Designing a minibinder against an Hsp90 activator homologue domain

The most distinctive residue of this site was a tryptophan, its broad indole ring carried on a strand beside a glutamate and a lysine. Nearby, helical stretches supplied an arginine, a phenylalanine and histidines. The target was the Activator of Hsp90 ATPase homologue 1/2-like C-terminal domain-containing protein.

Target sequence: MNQNLILKKNISIQAPIAKVWNGLIDPEIIKLYLYGTQTISDWKEGSSIVFTGVWEGKEYKDHGTILKLEKEKIFRYNYWSRFSGVPDIPENYSILTFELKSEGIFTSLSLTQENFPNQTSYEHSDGGWDHALKILKDLLEK

The starting design, a helical minibinder of 65 residues: SVKDEVIRTIEKIEKKVGSASPILQRQFEEHKNAFLNNDDLTDEEKENILWLLLWVSRDIAIEAQ

The predicted pose of the binder on its target:
């Protein structure tokens, strides 16, 4: 039974919105907060986005499609994970949405993730994004 | 074989899981039991369990950082 689990994270980053945006879409920066993951995309609405790496000698290739990409405002994509233990079919894709807003010397970053295929994926993402967003915030504020 | 990979992965996690968070311990037990308690799994189903176990393994490593 699929449950409609919704993950929400909000952080405030003391950095210009352009720098925070670059942190979301620059593969070299993404690698630093997503544990060495390589990100491959043409960075256009409708383009594929691939997250690949190796864990314990096994190659993984998570992927999806960019649904919305408005510079310094919103980045949305759907996403299937090789780790999730469910088939690569549309019903098993979650949707991630990053939204940025400038607030003086700070940038507000909101993350929503929804349509998880199972409780396991939700739990891994919940803890994983707490850790990843802390790294991203620290990196961008230096 | 896929079966051998699953068994080896379970054994590696068992050495580390005792210091992991309760959520990761529960997830490990669920995936381990899904494998151990079902003699009729296809190779595809075993592969799916393998990847779920690998996810637990990676999250344990992330927690330890």
């Amino acid at each position: 039974m699929n449950q409609n689990l919704i993950l929400k994270k909000n952080i405030s980053i003391q950095a210009p919105i352009a720098k925070v945006w670059n942190g979301l879409i620059d593969p070299e920066i993404i690698k630093l907060y997503l544990y060495g993951t390589q990100t491959i995309s043409d960075w256009k609405e409708g383009s594929s986005i691939v997250f690949t790496g190796v864990w314990e000698g096994k190659e993984y290739k998570d992927h999806g499609t960019i649904l919305k990409l408005e510079k310094e405002k919103i980045f949305r994509y759907n996403y299937w994970s090789r780790f999730s233990g469910v088939p690569d079919i549309p019903e098993n894709y979650s949707i991630l949405t990053f939204e940025l807003k400038s607030e003086g010397i700070f940038t507000s970053l909101s993350l929503t993730q929804e349509n998880f295929p199972n409780q396991t994926s939700y739990e891994h993402s919940d803890g994983g994004w707490d850790h990843a967003l802390k790294i991203l915030k620290d990196l961008l504020e230096k | 074989s896929v079966k051998d990979e699953v068994i080896r992965t379970i054994e590696k996690i068992e050495k580390k899981v005792g210091s992991a968070s309760p959520i990761l311990q529960r997830q490990f037990e669920e995936h381990k039991n899904a494998f151990l308690n079902n003699d009729d799994l296809t190779d595809e189903e075993k592969e799916n369990i393998l990847w779920l176990l690998l996810w637990v393994s990676r999250d344990i490593a992330i927690e330890a950082q």

Nobody measured binding here; every structure and effect came from computational prediction.

In the starting model, the binder's third helix laid W51, L52, L54, W55 and R58 across the site, while its second helix met target E123 and H124 and its first reached target E56. Both chains happened to have a W55, so we will always say whose is meant. Each step was built on, and compared with, the best design so far, which we will call the reference.

Step 1. Q27E in the binder's second helix and L52F in its third together scored far below the starting design. Q27 had hydrogen bonded to target E123 and H124, which the glutamate hardly reached. The phenylalanine lay against target T120 and H124, leaving the leucine's place on S84 and G85. Charge repulsion or extra bulk could have been responsible, but the pair could not be separated.

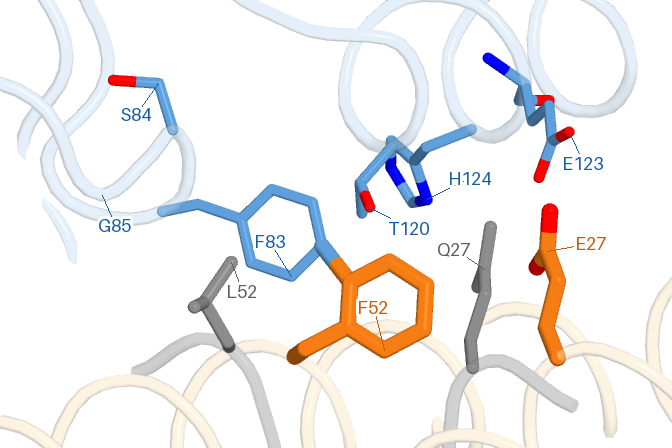
Q27E and L52F near target S84, G85, T120, E123 and H124, with old side chains gray, new ones orange and target residues blue. Each close-up shows one of several predicted models, with close polar atoms joined by dashes; the text counts only contacts that most of the models share.

Step 2. E47R, in the third helix, was predicted to be tolerated, and the reference stayed. The salt bridge to target K58 disappeared, and the arginine only grazed target R82. Elsewhere, binder L52 and W55 gained contact with target T120, and binder W55 replaced Q27 in hydrogen bonding to target H124, so gains and losses may have cancelled.

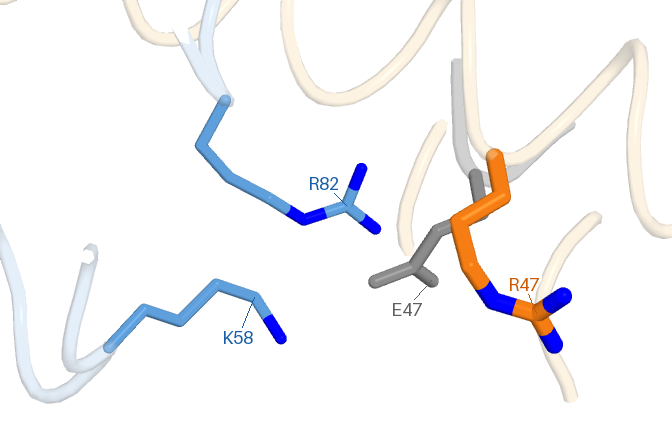
E47R with target K58 and R82.

Step 3. E47D ranked higher and became the reference. The shorter acid exchanged the salt bridge with target K58 for one with target R82. The surrounding contacts shifted just as they had with arginine, which had brought no benefit, so the new bridge was the likeliest source of the gain.

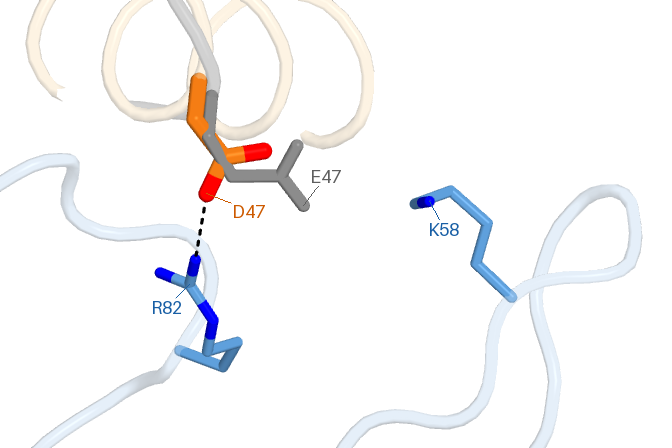
E47D with target K58 and R82.

Step 4. With D47 carried forward, N48Y in the third helix was predicted to be very damaging. The asparagine had rested on target G85, and the tyrosine extended along that loop to V86 and P87. The added contact did not explain the result, though the loop may have accommodated a large ring poorly.

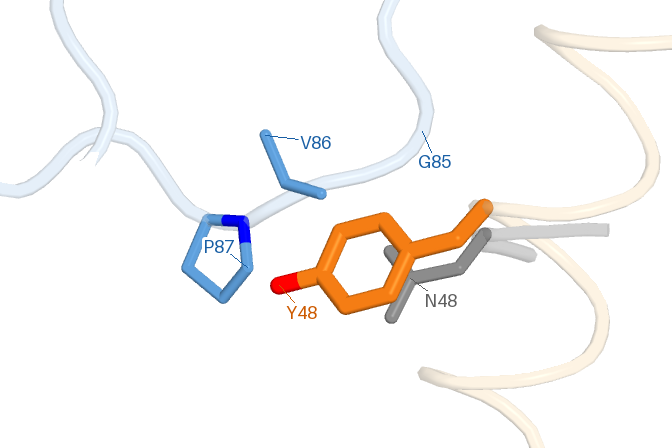
N48Y beside target G85, V86 and P87.

Step 5. E5D, in the first helix, scored level with the reference and was not kept. E5 had formed a salt bridge with target K58, whereas the shorter aspartate found no lasting partner. That ion pair apparently contributed little, as is common where water competes for charges.

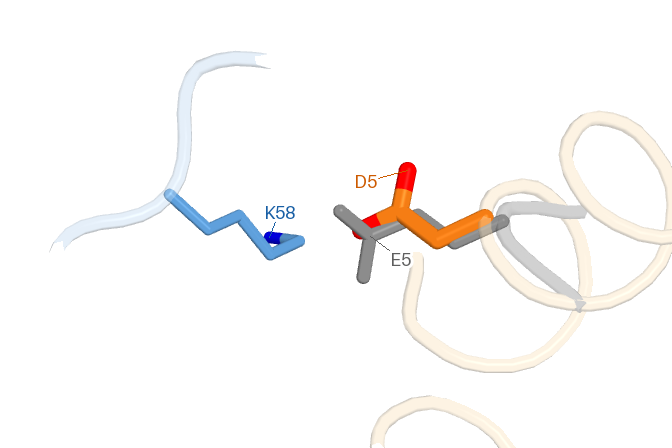
E5D with target K58.

Step 6. The second-helix substitution H31Y ranked much lower. The tyrosine kept the histidine's contact with target T120 and added packing and a hydrogen bond to target H124. However, binder L52 and W55 both lost target T120, and binder I23 lost target E123. The larger ring probably made its contacts at its neighbours' expense.

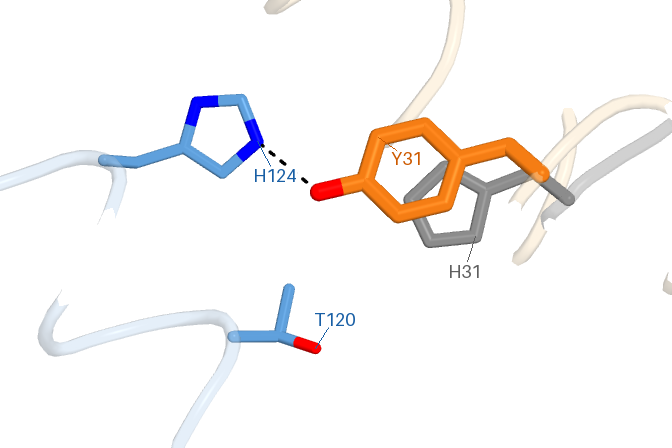
H31Y with target T120 and H124.

Step 7. Near the end of the third helix, I62E was predicted to be harmful. Both side chains lay against target Y35, but a carboxylate was presumably a poorer partner for that ring than a hydrocarbon. Binder H31 and L52 also came away from target T120.

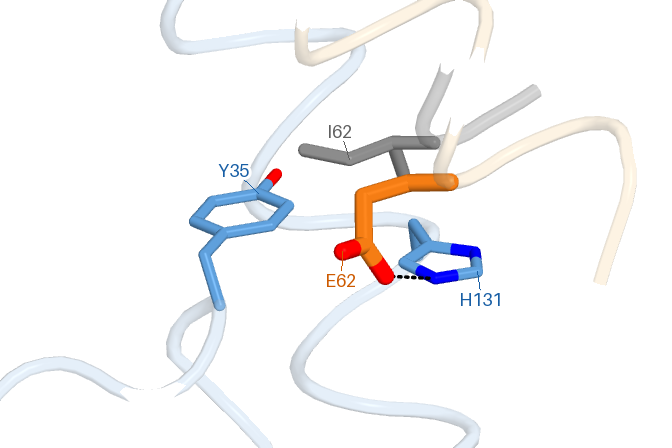
I62E near target Y35 and H131.

Step 8. L52D scored far below the reference. The leucine had covered target S84, G85 and T120, while the aspartate merely brushed target F83, and binder W55 lost target T120 too. A short, charged group is costly to remove from water and probably could not replace the leucine's packing.

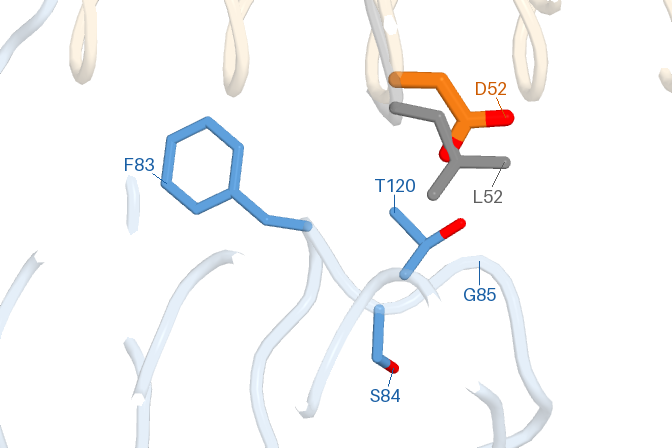
L52D among target F83, S84, G85 and T120.

Step 9. K16Q, in the first helix, was predicted to be harmless, leaving the reference unchanged. The lysine had only skimmed target E56, and the glutamine made no persistent contact, so there seemed little to lose.

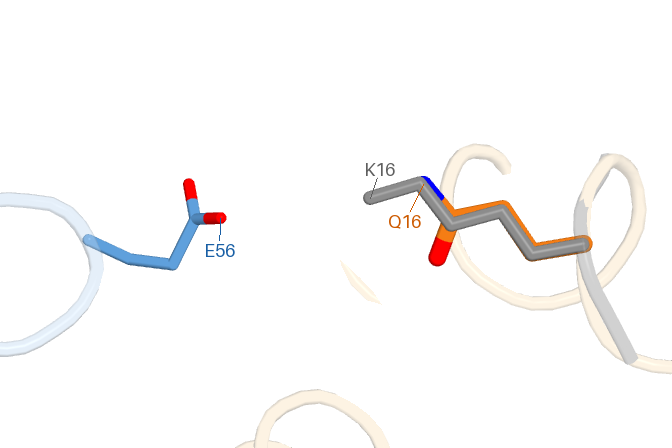
K16Q near target E56.

Step 10. Two third-helix substitutions, W55Y and R58H, together ranked lower. Binder W55 had spanned target S81, F83, S84, T120, S121 and H124, hydrogen bonding to the last; the tyrosine retained only packing on F83 and H124. R58 had lain against target W55 and F83 and hydrogen bonded to target Y60, whereas the histidine met target Y35 and W55. This step alone could not apportion the loss.

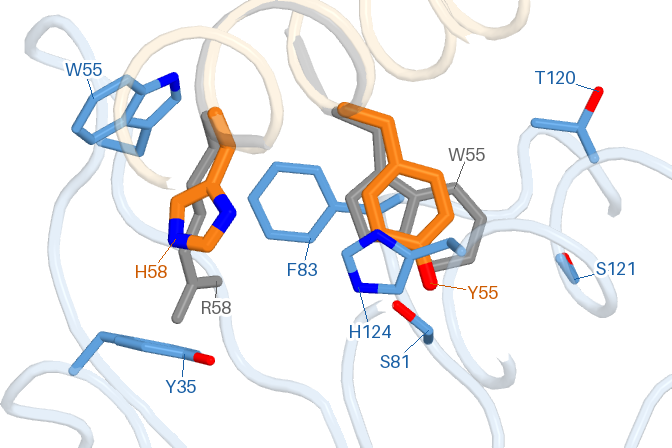
Binder W55Y and R58H amid target Y35, W55, F83, T120 and H124.

Step 11. On its own, binder W55Y was predicted to be severely damaging. Again the tyrosine reached only target F83 and H124, without the hydrogen bond, suggesting that it took an indole to span this patch. Since the previous pair had fallen less far, R58H seemed to soften the damage, at least alongside tyrosine.

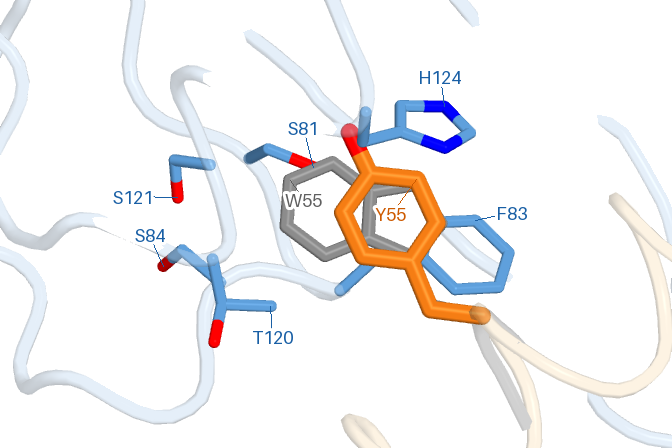
Binder W55Y with target S81, F83, S84, T120, S121 and H124.

Step 12. D59G, in the third helix, scored below the reference. The aspartate's hydrogen bond to target H124 vanished, and glycine offered nothing in its place. Glycine also tends to loosen helices, which might explain why binder H31 and L52 slipped off target T120.

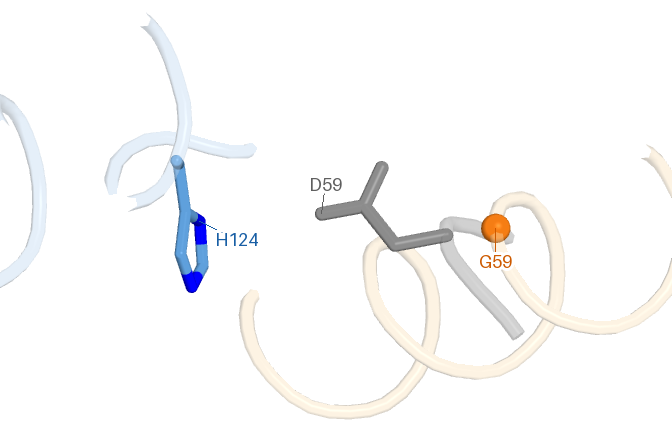
D59G with target H124.

Step 13. K12N ranked alongside the reference and was not adopted. The asparagine gave up the lysine's salt bridge to target E56, and no other contact changed. As with binder E5, a first-helix ion pair appeared dispensable.

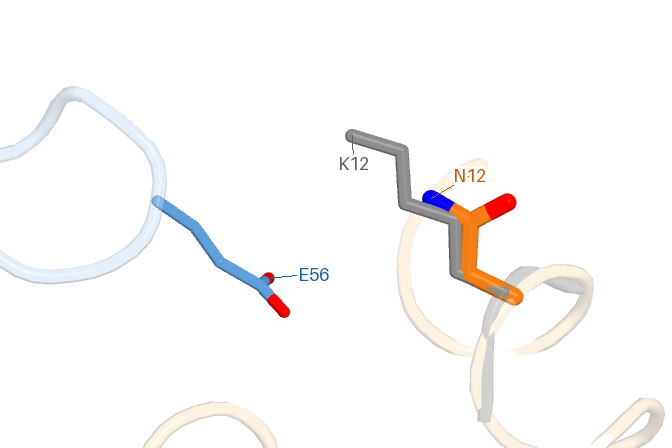
K12N with target E56.

Step 14. In the second helix, I23E was predicted to be very harmful. The isoleucine had leaned on target E123, and its replacement put one negative charge close to another. Repulsion was the natural explanation.

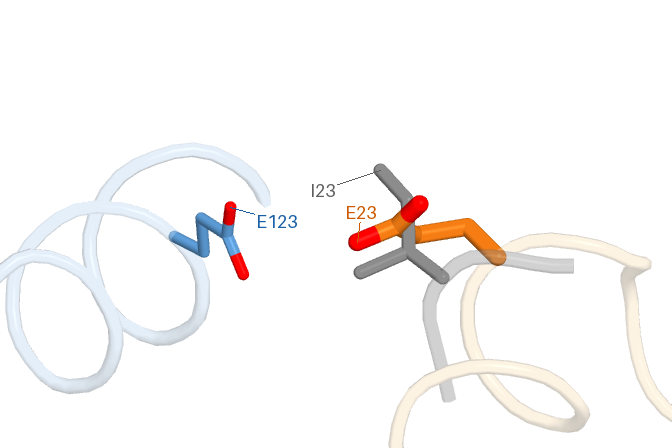
I23E beside target E123.

Step 15. R58M scored above the reference and took its place. Methionine preserved the packing against target W55 and F83, though the hydrogen bond to target Y60 was lost. A flexible, uncharged chain probably suited these aromatic rings better than a partly buried charge. Binder S57 gained a hydrogen bond to target W55, but that had also appeared in steps that ranked lower.

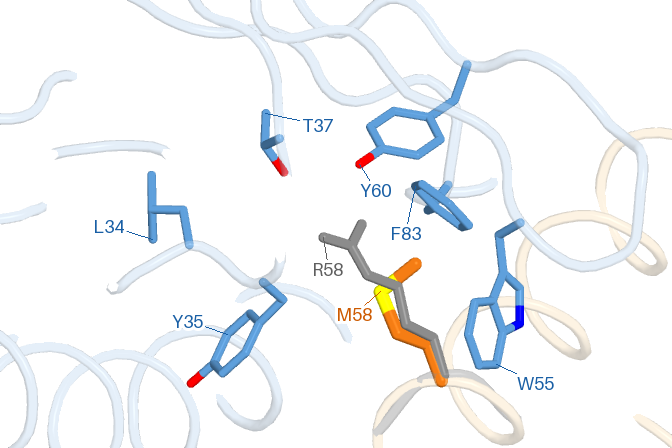
R58M among target Y35, W55, Y60 and F83.

Step 16. Added to D47 and M58, the pair I23V and V56I was predicted to be advantageous, giving a new reference. The valine still rested on target E123, and binder position 56, in the third helix, had no stable target contact before or after. Binder H31 gained a hydrogen bond to target T120. The helices may have settled differently, but neither substitution could be credited alone.

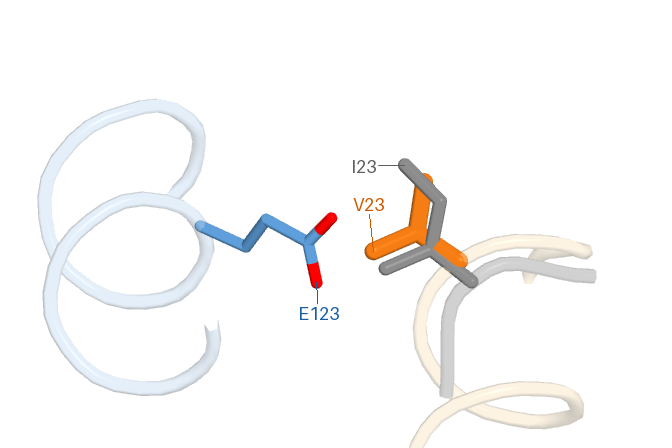
I23V beside target E123.

Step 17. M58N ranked far lower than this reference. The asparagine touched target W55 but no longer F83, and binder L54 and S57 lost their packing and hydrogen bond, respectively, with that tryptophan. A small polar amide seemed unable to fill the space between the rings.

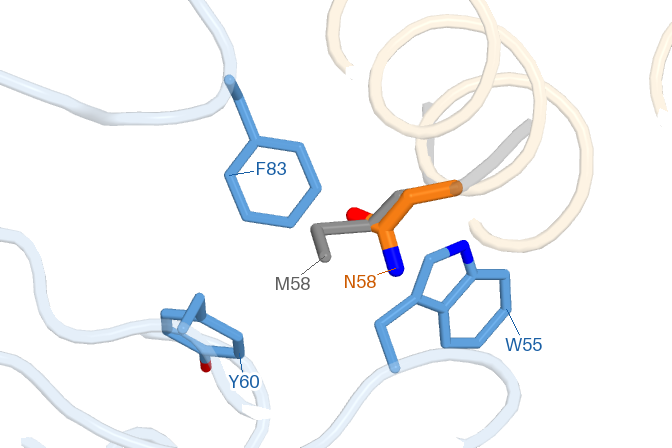
M58N with target W55, Y60 and F83.

Step 18. L52H was predicted to be damaging. The histidine kept the leucine's contacts with target S84, G85 and T120 and added hydrogen bonds to the backbone of target F83 and S84, while binder L54 lost its packing on target W55. Those bonds may not have repaid the cost of burying a polar ring.

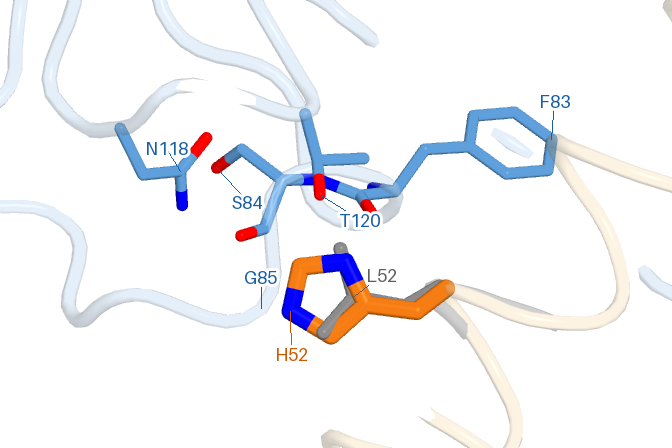
L52H near target F83, S84, G85 and T120.

The best design was therefore that of step 16, which carried I23V, E47D, V56I and R58M. It ranked far higher than the start, and its interface was predicted with confidence.

Final sequence: SVKDEVIRTIEKIEKKVGSASPVLQRQFEEHKNAFLNNDDLTDEEKDNILWLLLWISMDIAIEAQ

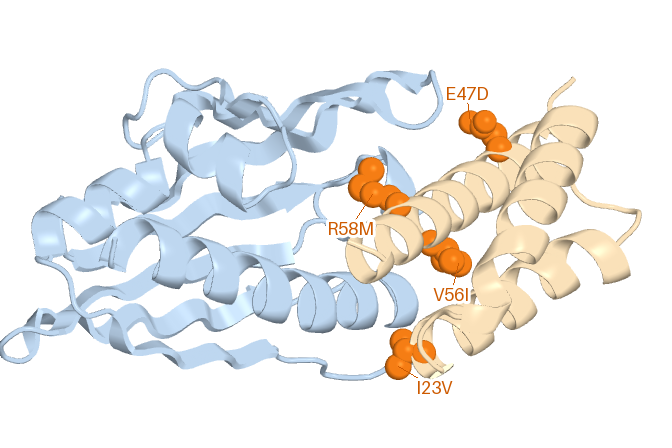
The final complex, with the target pale blue, the binder pale orange and side chains that differ from the start as orange spheres.

So what did this target want from a binder? The predictions favored a largely hydrophobic face on the binder's third helix. That meant tryptophan at 55 to reach from target F83 to H124, leucine at 52 over target S84, G85 and T120, methionine at 58 against target W55 and F83, and isoleucine at 62 by target Y35. Binder W51 and L54 completed the face, although neither was varied.

Around it, the predictions favored aspartates at binder 47 and 59, paired with target R82 and H124, and a branched nonpolar residue at binder 23 beside target E123. Either of the first helix's salt bridges could be given up with little predicted effect.

They disfavored acids at binder 23, 52 and 62, histidine at 52, asparagine at 58, glycine at 59, and tyrosine at 31, 48 or 55. Several of those substitutions added contacts and still ranked lower, so the better guide appeared to be whether a side chain's size and polarity suited its patch and left its neighbours' packing intact.